The target is a DUF1993 domain-containing protein from Nectriaceae.

Target sequence: MHTFSLYDGAIPHALASLDALSHLFDKMEAHAAQSKTSVDTLVTASLAPDMFPFAVQVYIASNMALSIAAHLGGIQPPSALVVQPGDLKTLDDLRRHVDAVRDMVKRVDRQKLVDPTAEVTWNMGPVEKKTSSAYGFLNGFAIPNMYFHVVTAYDILRNSGVEIGKTDYLDHFLGRYLA

Starting binder sequence: DDDDDDDDADDAFLQILKEAMLPAFDTRIDYLKDRDPEMAEILKKVKDALKNADDDDLEDAIAEAYKYLFFYM

This is the structural model for those sequences.
């Protein structure tokens, strides 16, 4: 009998999000080279004056992937990965951070994930939040928030003229399940 | 405040981030003023600290402001 676990709904999708970000970084470098512009203008671009720039969108998305591994997978992030939003200022900074987070997420042991019904407690700024289940943390917060920021990062690049389409995002998720 | 050539690019990035955060605070304060006035007053104080941060304090002010805006931006 085949059943799906909390791991199956969490870890492949965290990894897919990180892979999508790495792919976007490759597209940024290609665009900058092709247009003879600095990649730095893309790193600081945003969709609106009151929205975070690309660098911080990536920071949030990758931190959500790390939070999934930490809260659900029992991973203890090393202090070098506990960074502030202003710390990742260049494309090289972003790529190194995403690569390091990917390595940590890959260490999650399927047999050591928390029970789907376990409570999860975390801090959102000065406020402690709690969900009554790990399933609820994952599906009600971590995944939607991670995808929001990956897609916002994608949209910043698209709006800036980078040659990307929906498959540059979606293939990293769907490709894991195609026959 | 003597200029250090090493810091000019870092200062530019942090200023861009500050300039995005300040209007985000205004949007959030306006939403909260009738729903959670205690939090709205806290956000006003955090926004003012960010707005008034000098170059030496800016990185810490951004890190503090981010804690309150993370969920809303």
């Amino acid at each position: 009998m085949h059943t799906f676990s909390l791991y199956d709904g969490a870890i492949p999708h965290a990894l897919a999000s990180l892979d999508a970000l790495s792919h976007l970084f490759d597209k940024m470098e290609a665009h900058a080279a092709q247009s003879k512009t600095s990649v730095d203008t893309l790193v600081t671009a945003s969709l609106a004056p009151d929205m975070f720039p690309f660098a911080v969108q990536v920071y949030i998305a990758s931190n959500m992937a790390l939070s999934i591994a930490a809260h659900l997978g029992g991973i203890q992030p090393p202090s070098a990965l506990v960074v502030q939003p202003g710390d990742l200022k260049t494309l090289d900074d972003l790529r190194r951070h995403v690569d390091a987070v990917r390595d940590m997420v890959k260490r999650v042991d399927r047999q050591k994930l928390v029970d789907p019904t376990a409570e999860v407690t975390w801090n959102m700024g000065p406020v402690e939040k709690k969900t009554s289940s790990a399933y609820g943390f994952l599906n009600g917060f971590a995944i939607p928030n991670m995808y929001f920021h990956v897609v916002t990062a994608y949209d910043i690049l698209r709006n800036s003229g980078v040659e990307i389409g929906k498959t540059d995002y979606l293939d990293h998720f769907l490709g894991r399940y195609l026959a | 405040d003597d200029d250090d050539d090493d810091d000019d690019a870092d200062d530019a990035f942090l200023q861009i981030l500050k300039e995005a955060m300040l209007p985000a605070f205004d949007t959030r304060i306006d939403y909260l003023k009738d729903r959670d006035p205690e939090m709205a007053e806290i956000l006003k104080k955090v926004k003012d600290a960010l707005k008034n941060a000098d170059d030496d304090d800016l990185e810490d002010a951004i890190a503090e402001a981010y804690k309150y805006l993370f969920f809303y931006m």

All structures and effects on binding described here are computed, and none has been measured.

## Positions 10 and 13

What happens when the binder takes D10E in its opening loop and F13Q in its first helix? It is predicted to bind more weakly. E10 lies against the target's K89 as D10 does. F13 touches the target's T44, A55, G86 and K89, whereas Q13 reaches only T44 and K89. Losing the broad nonpolar ring is the likelier cause, though the mutations are not separated.

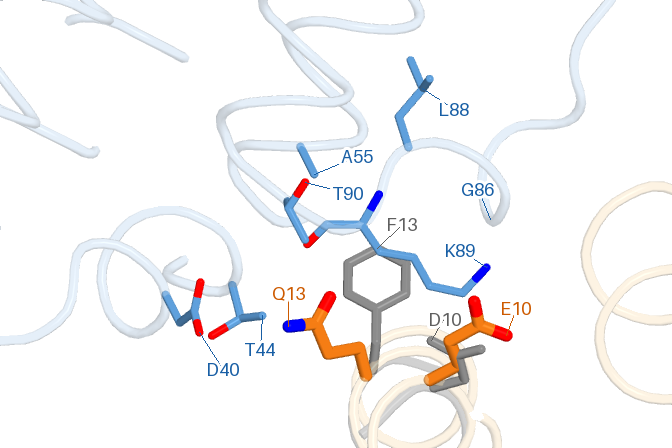
F13Q and D10E near the target's T44, A55, G86 and K89, with old side chains gray, new ones orange and target residues blue. The close-ups each come from a single predicted structure, whose polar contacts are dashed; the text counts only contacts that most of the models share.

## Positions 66, 70 and 73

How do Y66L and F70T in the third helix fare alongside M73N at the binder's tip? Predicted affinity stays about level. L66 keeps the target's F52, Y59 and P85, exchanging I60 for V56. T70 loses the target's F141 but makes a backbone hydrogen bond to N145, while N73 leaves M51 and F52. The binder's L69 now meets F52, so gains may offset losses. The starting design remains the best so far.

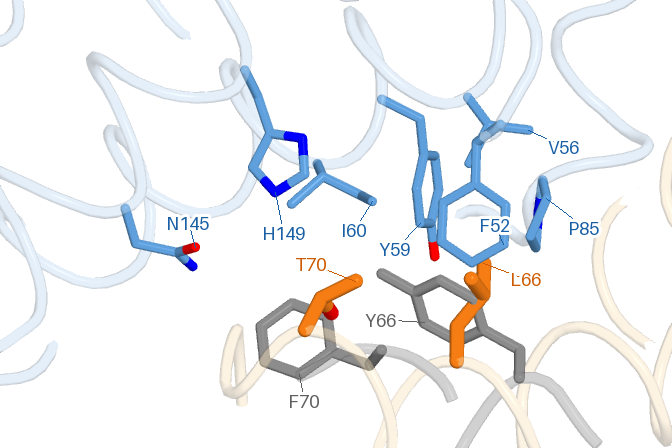
Y66L and F70T with the target's F52, V56, Y59, I60, P85 and N145.

## Positions 17 and 20

What do L17T and A20L do in the first helix? They are expected to reduce affinity sharply. Beforehand, L17 rests on the target's F52, P53 and V56, and A20 just grazes P49, D50 and M51. Afterwards the binder cannot be placed reliably. Threonine may cover the nonpolar patch poorly, or leucine may crowd the target's loop.

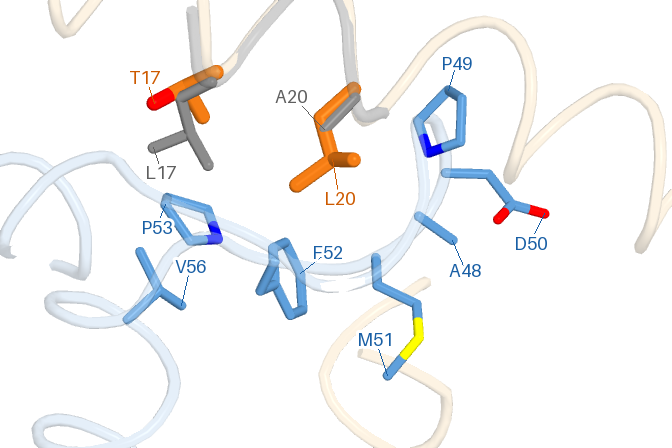
L17T and A20L, laid onto the earlier design's pose, near the target's P49, D50, F52, P53 and V56.

## Positions 71 and 73

And if M73N is paired with F71P, at the end of the third helix? This design is predicted to bind more tightly and becomes the best so far. P71 retains the phenylalanine's contacts with the target's M124 and F141. N73 gives up M51, stays against F52 and hydrogen-bonds to the backbone of D50, while the binder's L69 also settles on F52. These new contacts may secure the tip, but neither mutation can be credited alone.

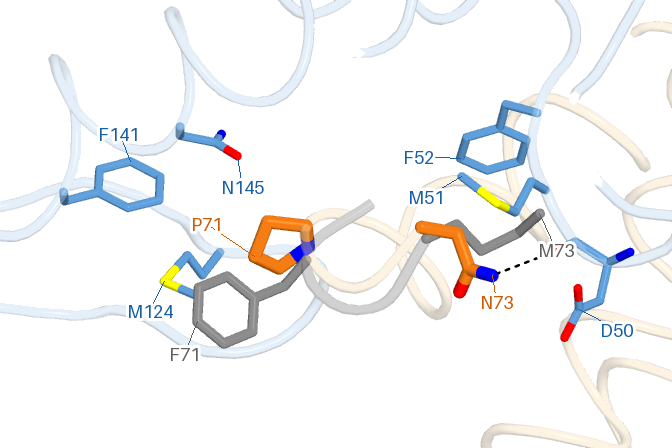
F71P and M73N beside the target's D50, F52, M124 and F141.

## Position 68

What does Y68D do to the third helix? It is expected to reduce affinity. The tyrosine lies against the target's P126, whereas aspartate finds no lasting partner. Aromatic rings stack well on proline, and a short, charged side chain probably cannot replace that surface.

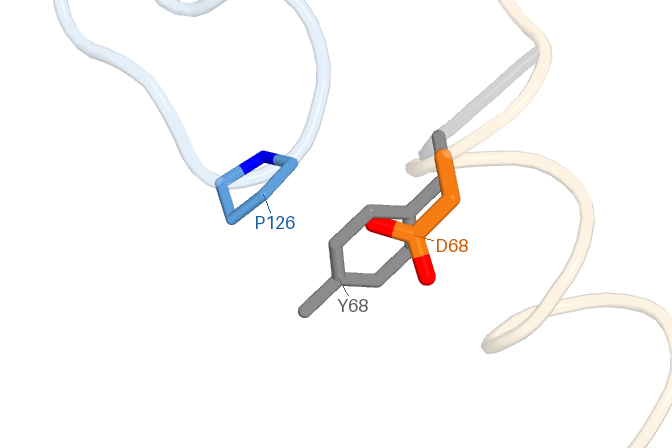
Y68D beside the target's P126.

## Positions 20 and 66

How does the best design so far respond to A20N with Y66L? Weaker binding is predicted. N20 adds a hydrogen bond to the backbone of the target's P49. L66, however, keeps only F52 and P85, losing the tyrosine's contacts with Y59 and I60. The binder's F70 picks up Y59 and P85, apparently without making up the difference.

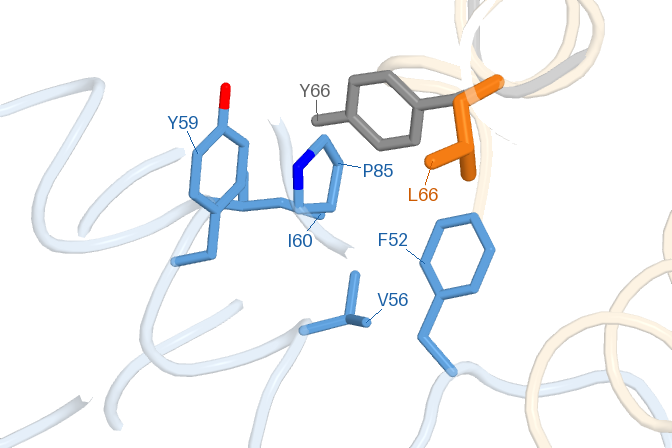
Y66L among the target's F52, V56, Y59, I60 and P85.

## Position 70

What follows from F70M alone? The design is predicted to bind about as tightly as the best so far. Phenylalanine here touches the target's I60 and M64, while methionine turns to M124, and the binder's P71 loses the target's F141. Exchanging one nonpolar contact for another seems to matter little here.

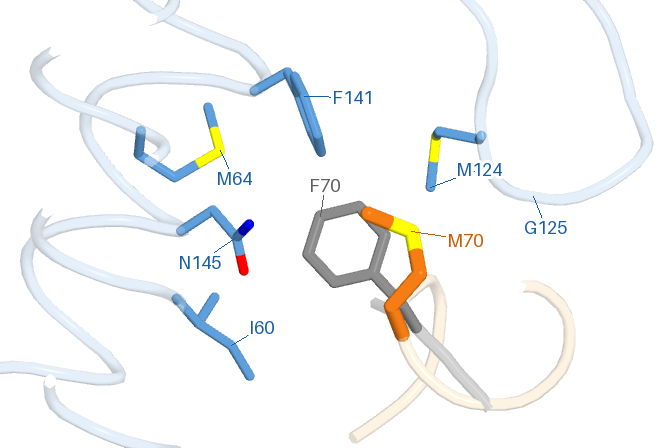
F70M near the target's I60, M64, M124 and F141.

## Position 20

What does A20N do by itself? It is expected to leave affinity essentially unchanged and is not kept. Where alanine only brushes the target, asparagine hydrogen-bonds to the backbone of P49 and touches P53, although the binder's P71 loses the target's F141. This suggests that the earlier A20N and Y66L design suffers from the leucine, or from the pairing.

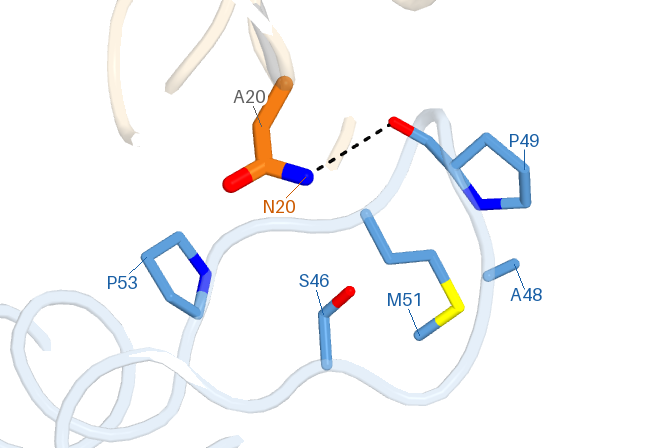
A20N beside the target's P49, M51 and P53.

## Position 23

How does P23I fare in the first helix? Tighter binding is predicted, and the mutation is carried forward. Proline touches only the target's D50, while isoleucine covers P49 too, though the binder's P71 again loses the target's F141. The added nonpolar contact may explain the gain, as may restoring the backbone NH that proline denies a helix.

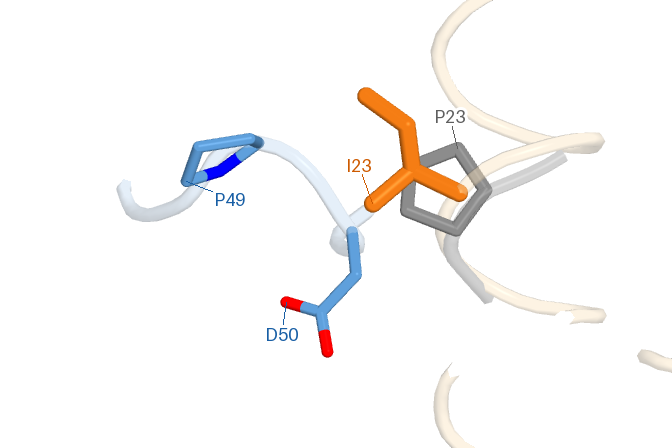
P23I beside the target's P49 and D50.

## Positions 16 and 17

What if I16Q and L17Q put two glutamines in the first helix? The design is predicted to bind far more weakly. In the best design so far, I16 sits on the target's T44 and L17 on P53 and V56; with glutamines, no dependable arrangement emerges. Both designs that make position 17 polar fare badly, hinting that it needs a hydrophobic side chain, though each carries another mutation.

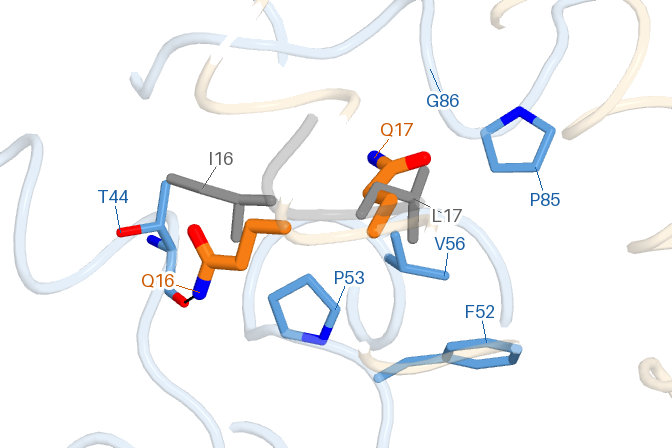
I16Q and L17Q near the target's T44, P53 and V56.

## Positions 10, 63 and 69

What comes of D10Y in the loop, with A63K and L69V in the third helix? Together they are expected to reduce affinity greatly. The original residues touch the target's K89, Q84 and F52, respectively, and the mutant's placement is too uncertain to read. Lysine might not fit alanine's space, or valine might fall short of F52, but the cause is unresolved.

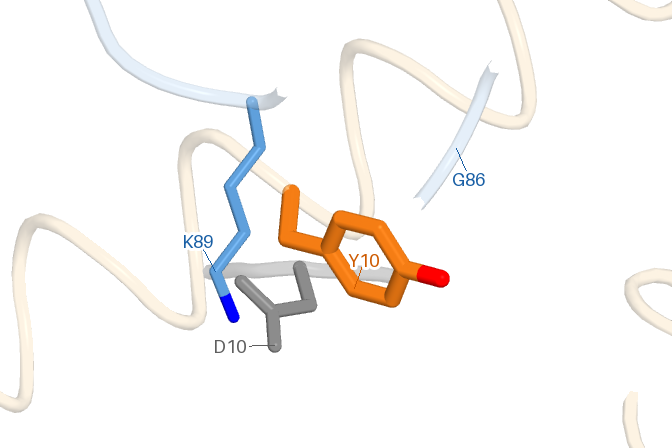
D10Y near the target's G86 and K89.

## Positions 13 and 66

How does the binder take F13E together with Y66W? Much weaker binding is predicted. W66 keeps the tyrosine's partners and adds the target's V56, but E13 retains only T44, abandoning A55, G86 and K89. The binder's A24 and T27 also come away from the target's D50. As with F13Q, a polar residue seems a poor substitute for the ring, although tryptophan's bulk could contribute.

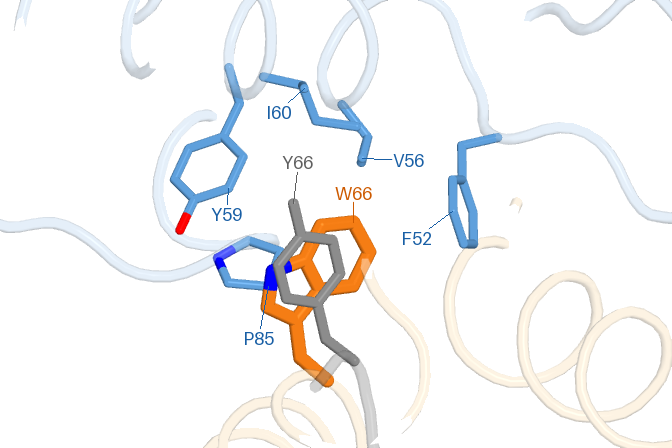
Y66W among the target's F52, V56, Y59, I60 and P85.

## Positions 20 and 59

What happens when A20N comes with E59G in the third helix? The pair is expected to enhance affinity, and both mutations join the best design so far. N20 hydrogen-bonds to the backbone of the target's P49 and M51. Glycine makes no steady contact, giving up the glutamate's salt bridge to the target's K89 but also its closeness to the like-charged D87. Since A20N alone is neutral in an earlier design, relief of that repulsion may matter, though E59G is never tried alone.

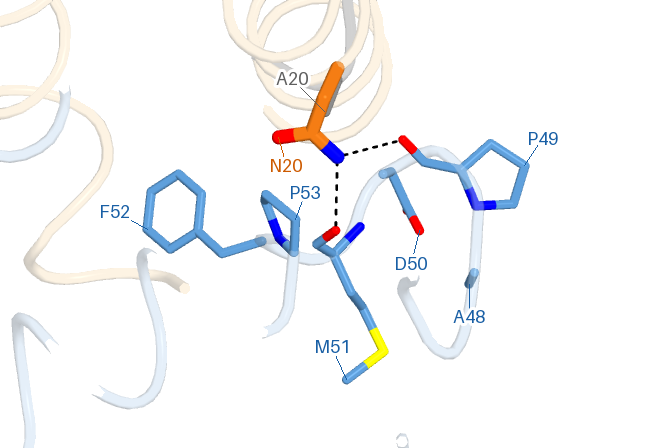
A20N beside the target's P49, D50 and M51.

## Positions 9, 10 and 28

What about A9R and D10T in the loop, plus R28W in the first helix? This design is predicted to bind more tightly, so all three are kept. None of the new residues touches the target consistently. D10's salt bridge to the target's K89 disappears, as does the contact between the binder's F70 and the target's I60. The contacts do not explain the gain.

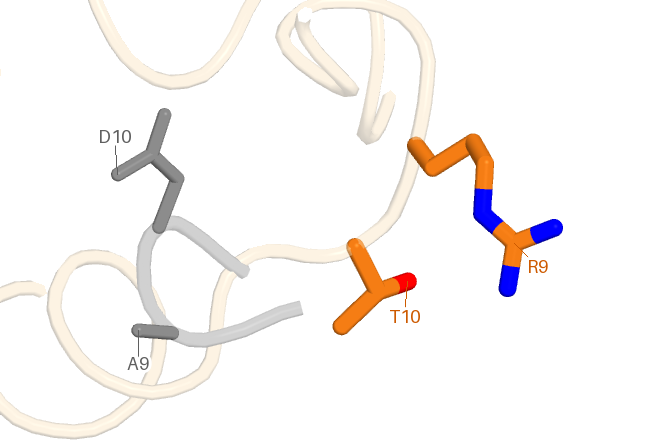
A9R and D10T, with the old binder laid onto the new pose and no target residue close enough to be drawn.

## Positions 6 and 21

What is the effect of D6E in the loop and M21F in the first helix? Little change in affinity is expected, and neither is kept. Position 6 has no lasting target contact either way. F21 rests on the target's F52, which methionine only skims, and the binder's F13 gains the target's L88. Extra contact evidently need not mean tighter predicted binding.

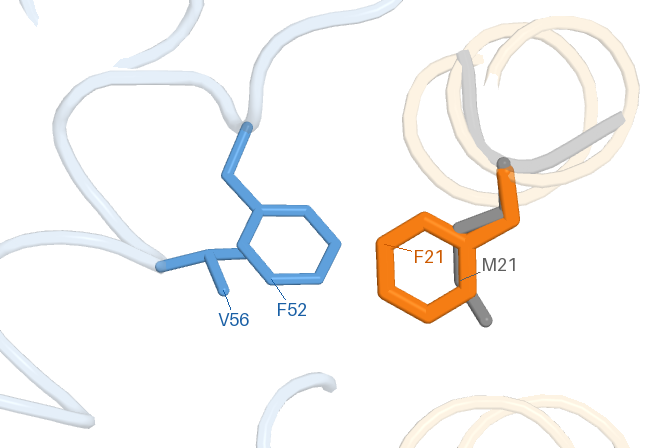
M21F near the target's F52 and V56.

## Positions 14 and 66

Where do L14M in the first helix and Y66R in the third lead? They are expected to reduce affinity substantially. M14 preserves leucine's contacts with the target's G86 and K89. R66 keeps the target's F52, I60 and P85 but loses Y59, and the binder's P71 leaves the target's M124. A charge in this hydrophobic patch is the more plausible cause, though it is not isolated.

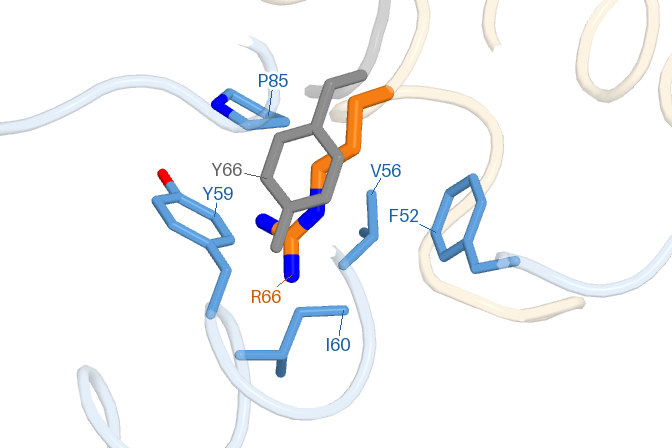
Y66R among the target's F52, V56, Y59, I60 and P85.

## Positions 21, 49 and 67

How does M21F fare with A49D in the second helix and K67D in the third? Predicted binding is about the same, so the best design so far stands. F21 reaches the target's F52 and V56, while the binder's position 49 still has no steady partner. D67 scarcely reaches the target's G125, on which lysine rests, and the binder's L14 loses the target's K89. These shifts may simply cancel.

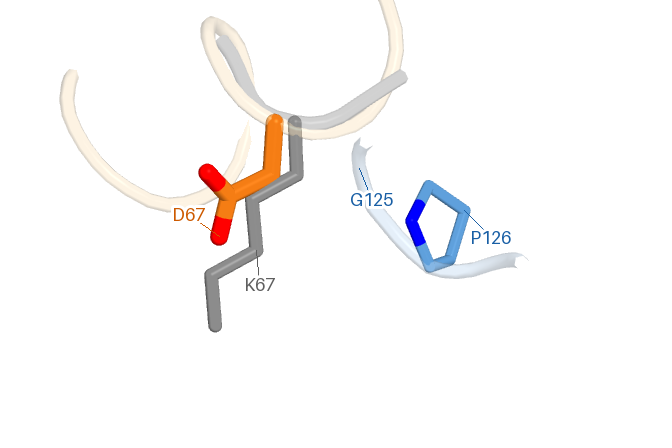
K67D near the target's G125 and P126.

## Positions 66 and 70

What happens when Y66L is combined with F70A? Affinity is expected to hold roughly steady. A70 gives up the target's M124 and F141, but L66 keeps all the tyrosine's partners and adds V56. Both designs pairing L66 with a smaller residue at 70 hold level, unlike the one retaining F70, so these neighbours may share space.

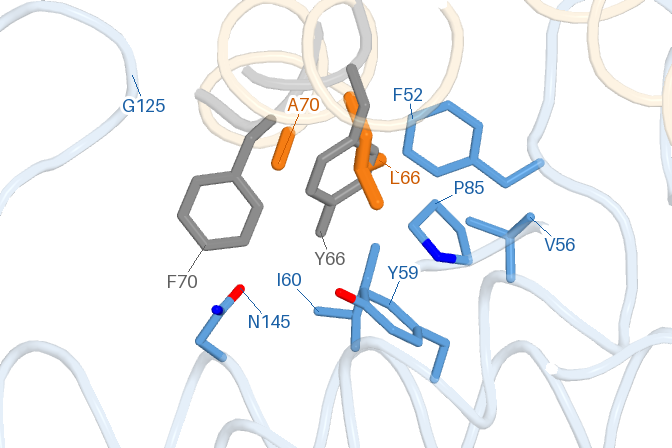
Y66L and F70A near the target's F52, V56, Y59, I60 and P85.

## What the predictions favor

The best design overall carries A9R, D10T, A20N, P23I, R28W, E59G, F71P and M73N. It is predicted to bind far more tightly than the start, with a confidently modelled interface.

Final binder sequence: DDDDDDDDRTDAFLQILKENMLIAFDTWIDYLKDRDPEMAEILKKVKDALKNADDDDLGDAIAEAYKYLFPYN

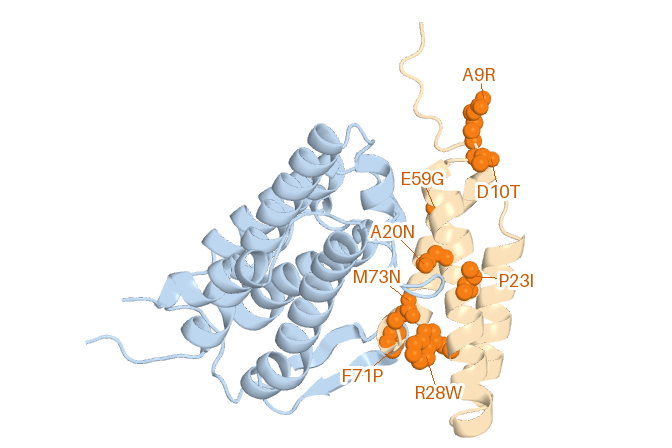
The final complex, with the target pale blue, the binder pale orange and side chains that differ from the start as orange spheres.

The predictions favor hydrophobic cover from the binder's first and third helices. F13 spans the target's T44, A55, G86 and K89, with I16 on T44 and L17 on P53 and V56. Binder position 66 suits an uncharged, largely nonpolar side chain against the target's F52, Y59, I60 and P85: tyrosine, or perhaps leucine when position 70 is small. The binder's Y68 covers the target's P126, and L69 rests on F52. Position 70 appears permissive.

Along the target's loop from P49 to M51, isoleucine is favored at binder position 23. The binder's N20 and N73 hydrogen-bond to that loop's backbone and T27 to D50, although both asparagines are adopted only alongside other mutations. Salt bridges from binder positions 10 and 59 to the target's K89 appear dispensable, though the binder's D11 forms one in the final design.

The predictions argue against aspartate at binder position 68 and, less directly because other mutations accompany them, against polar residues at 13, 16 and 17, arginine at 66 and an acidic side chain close to the target's D87.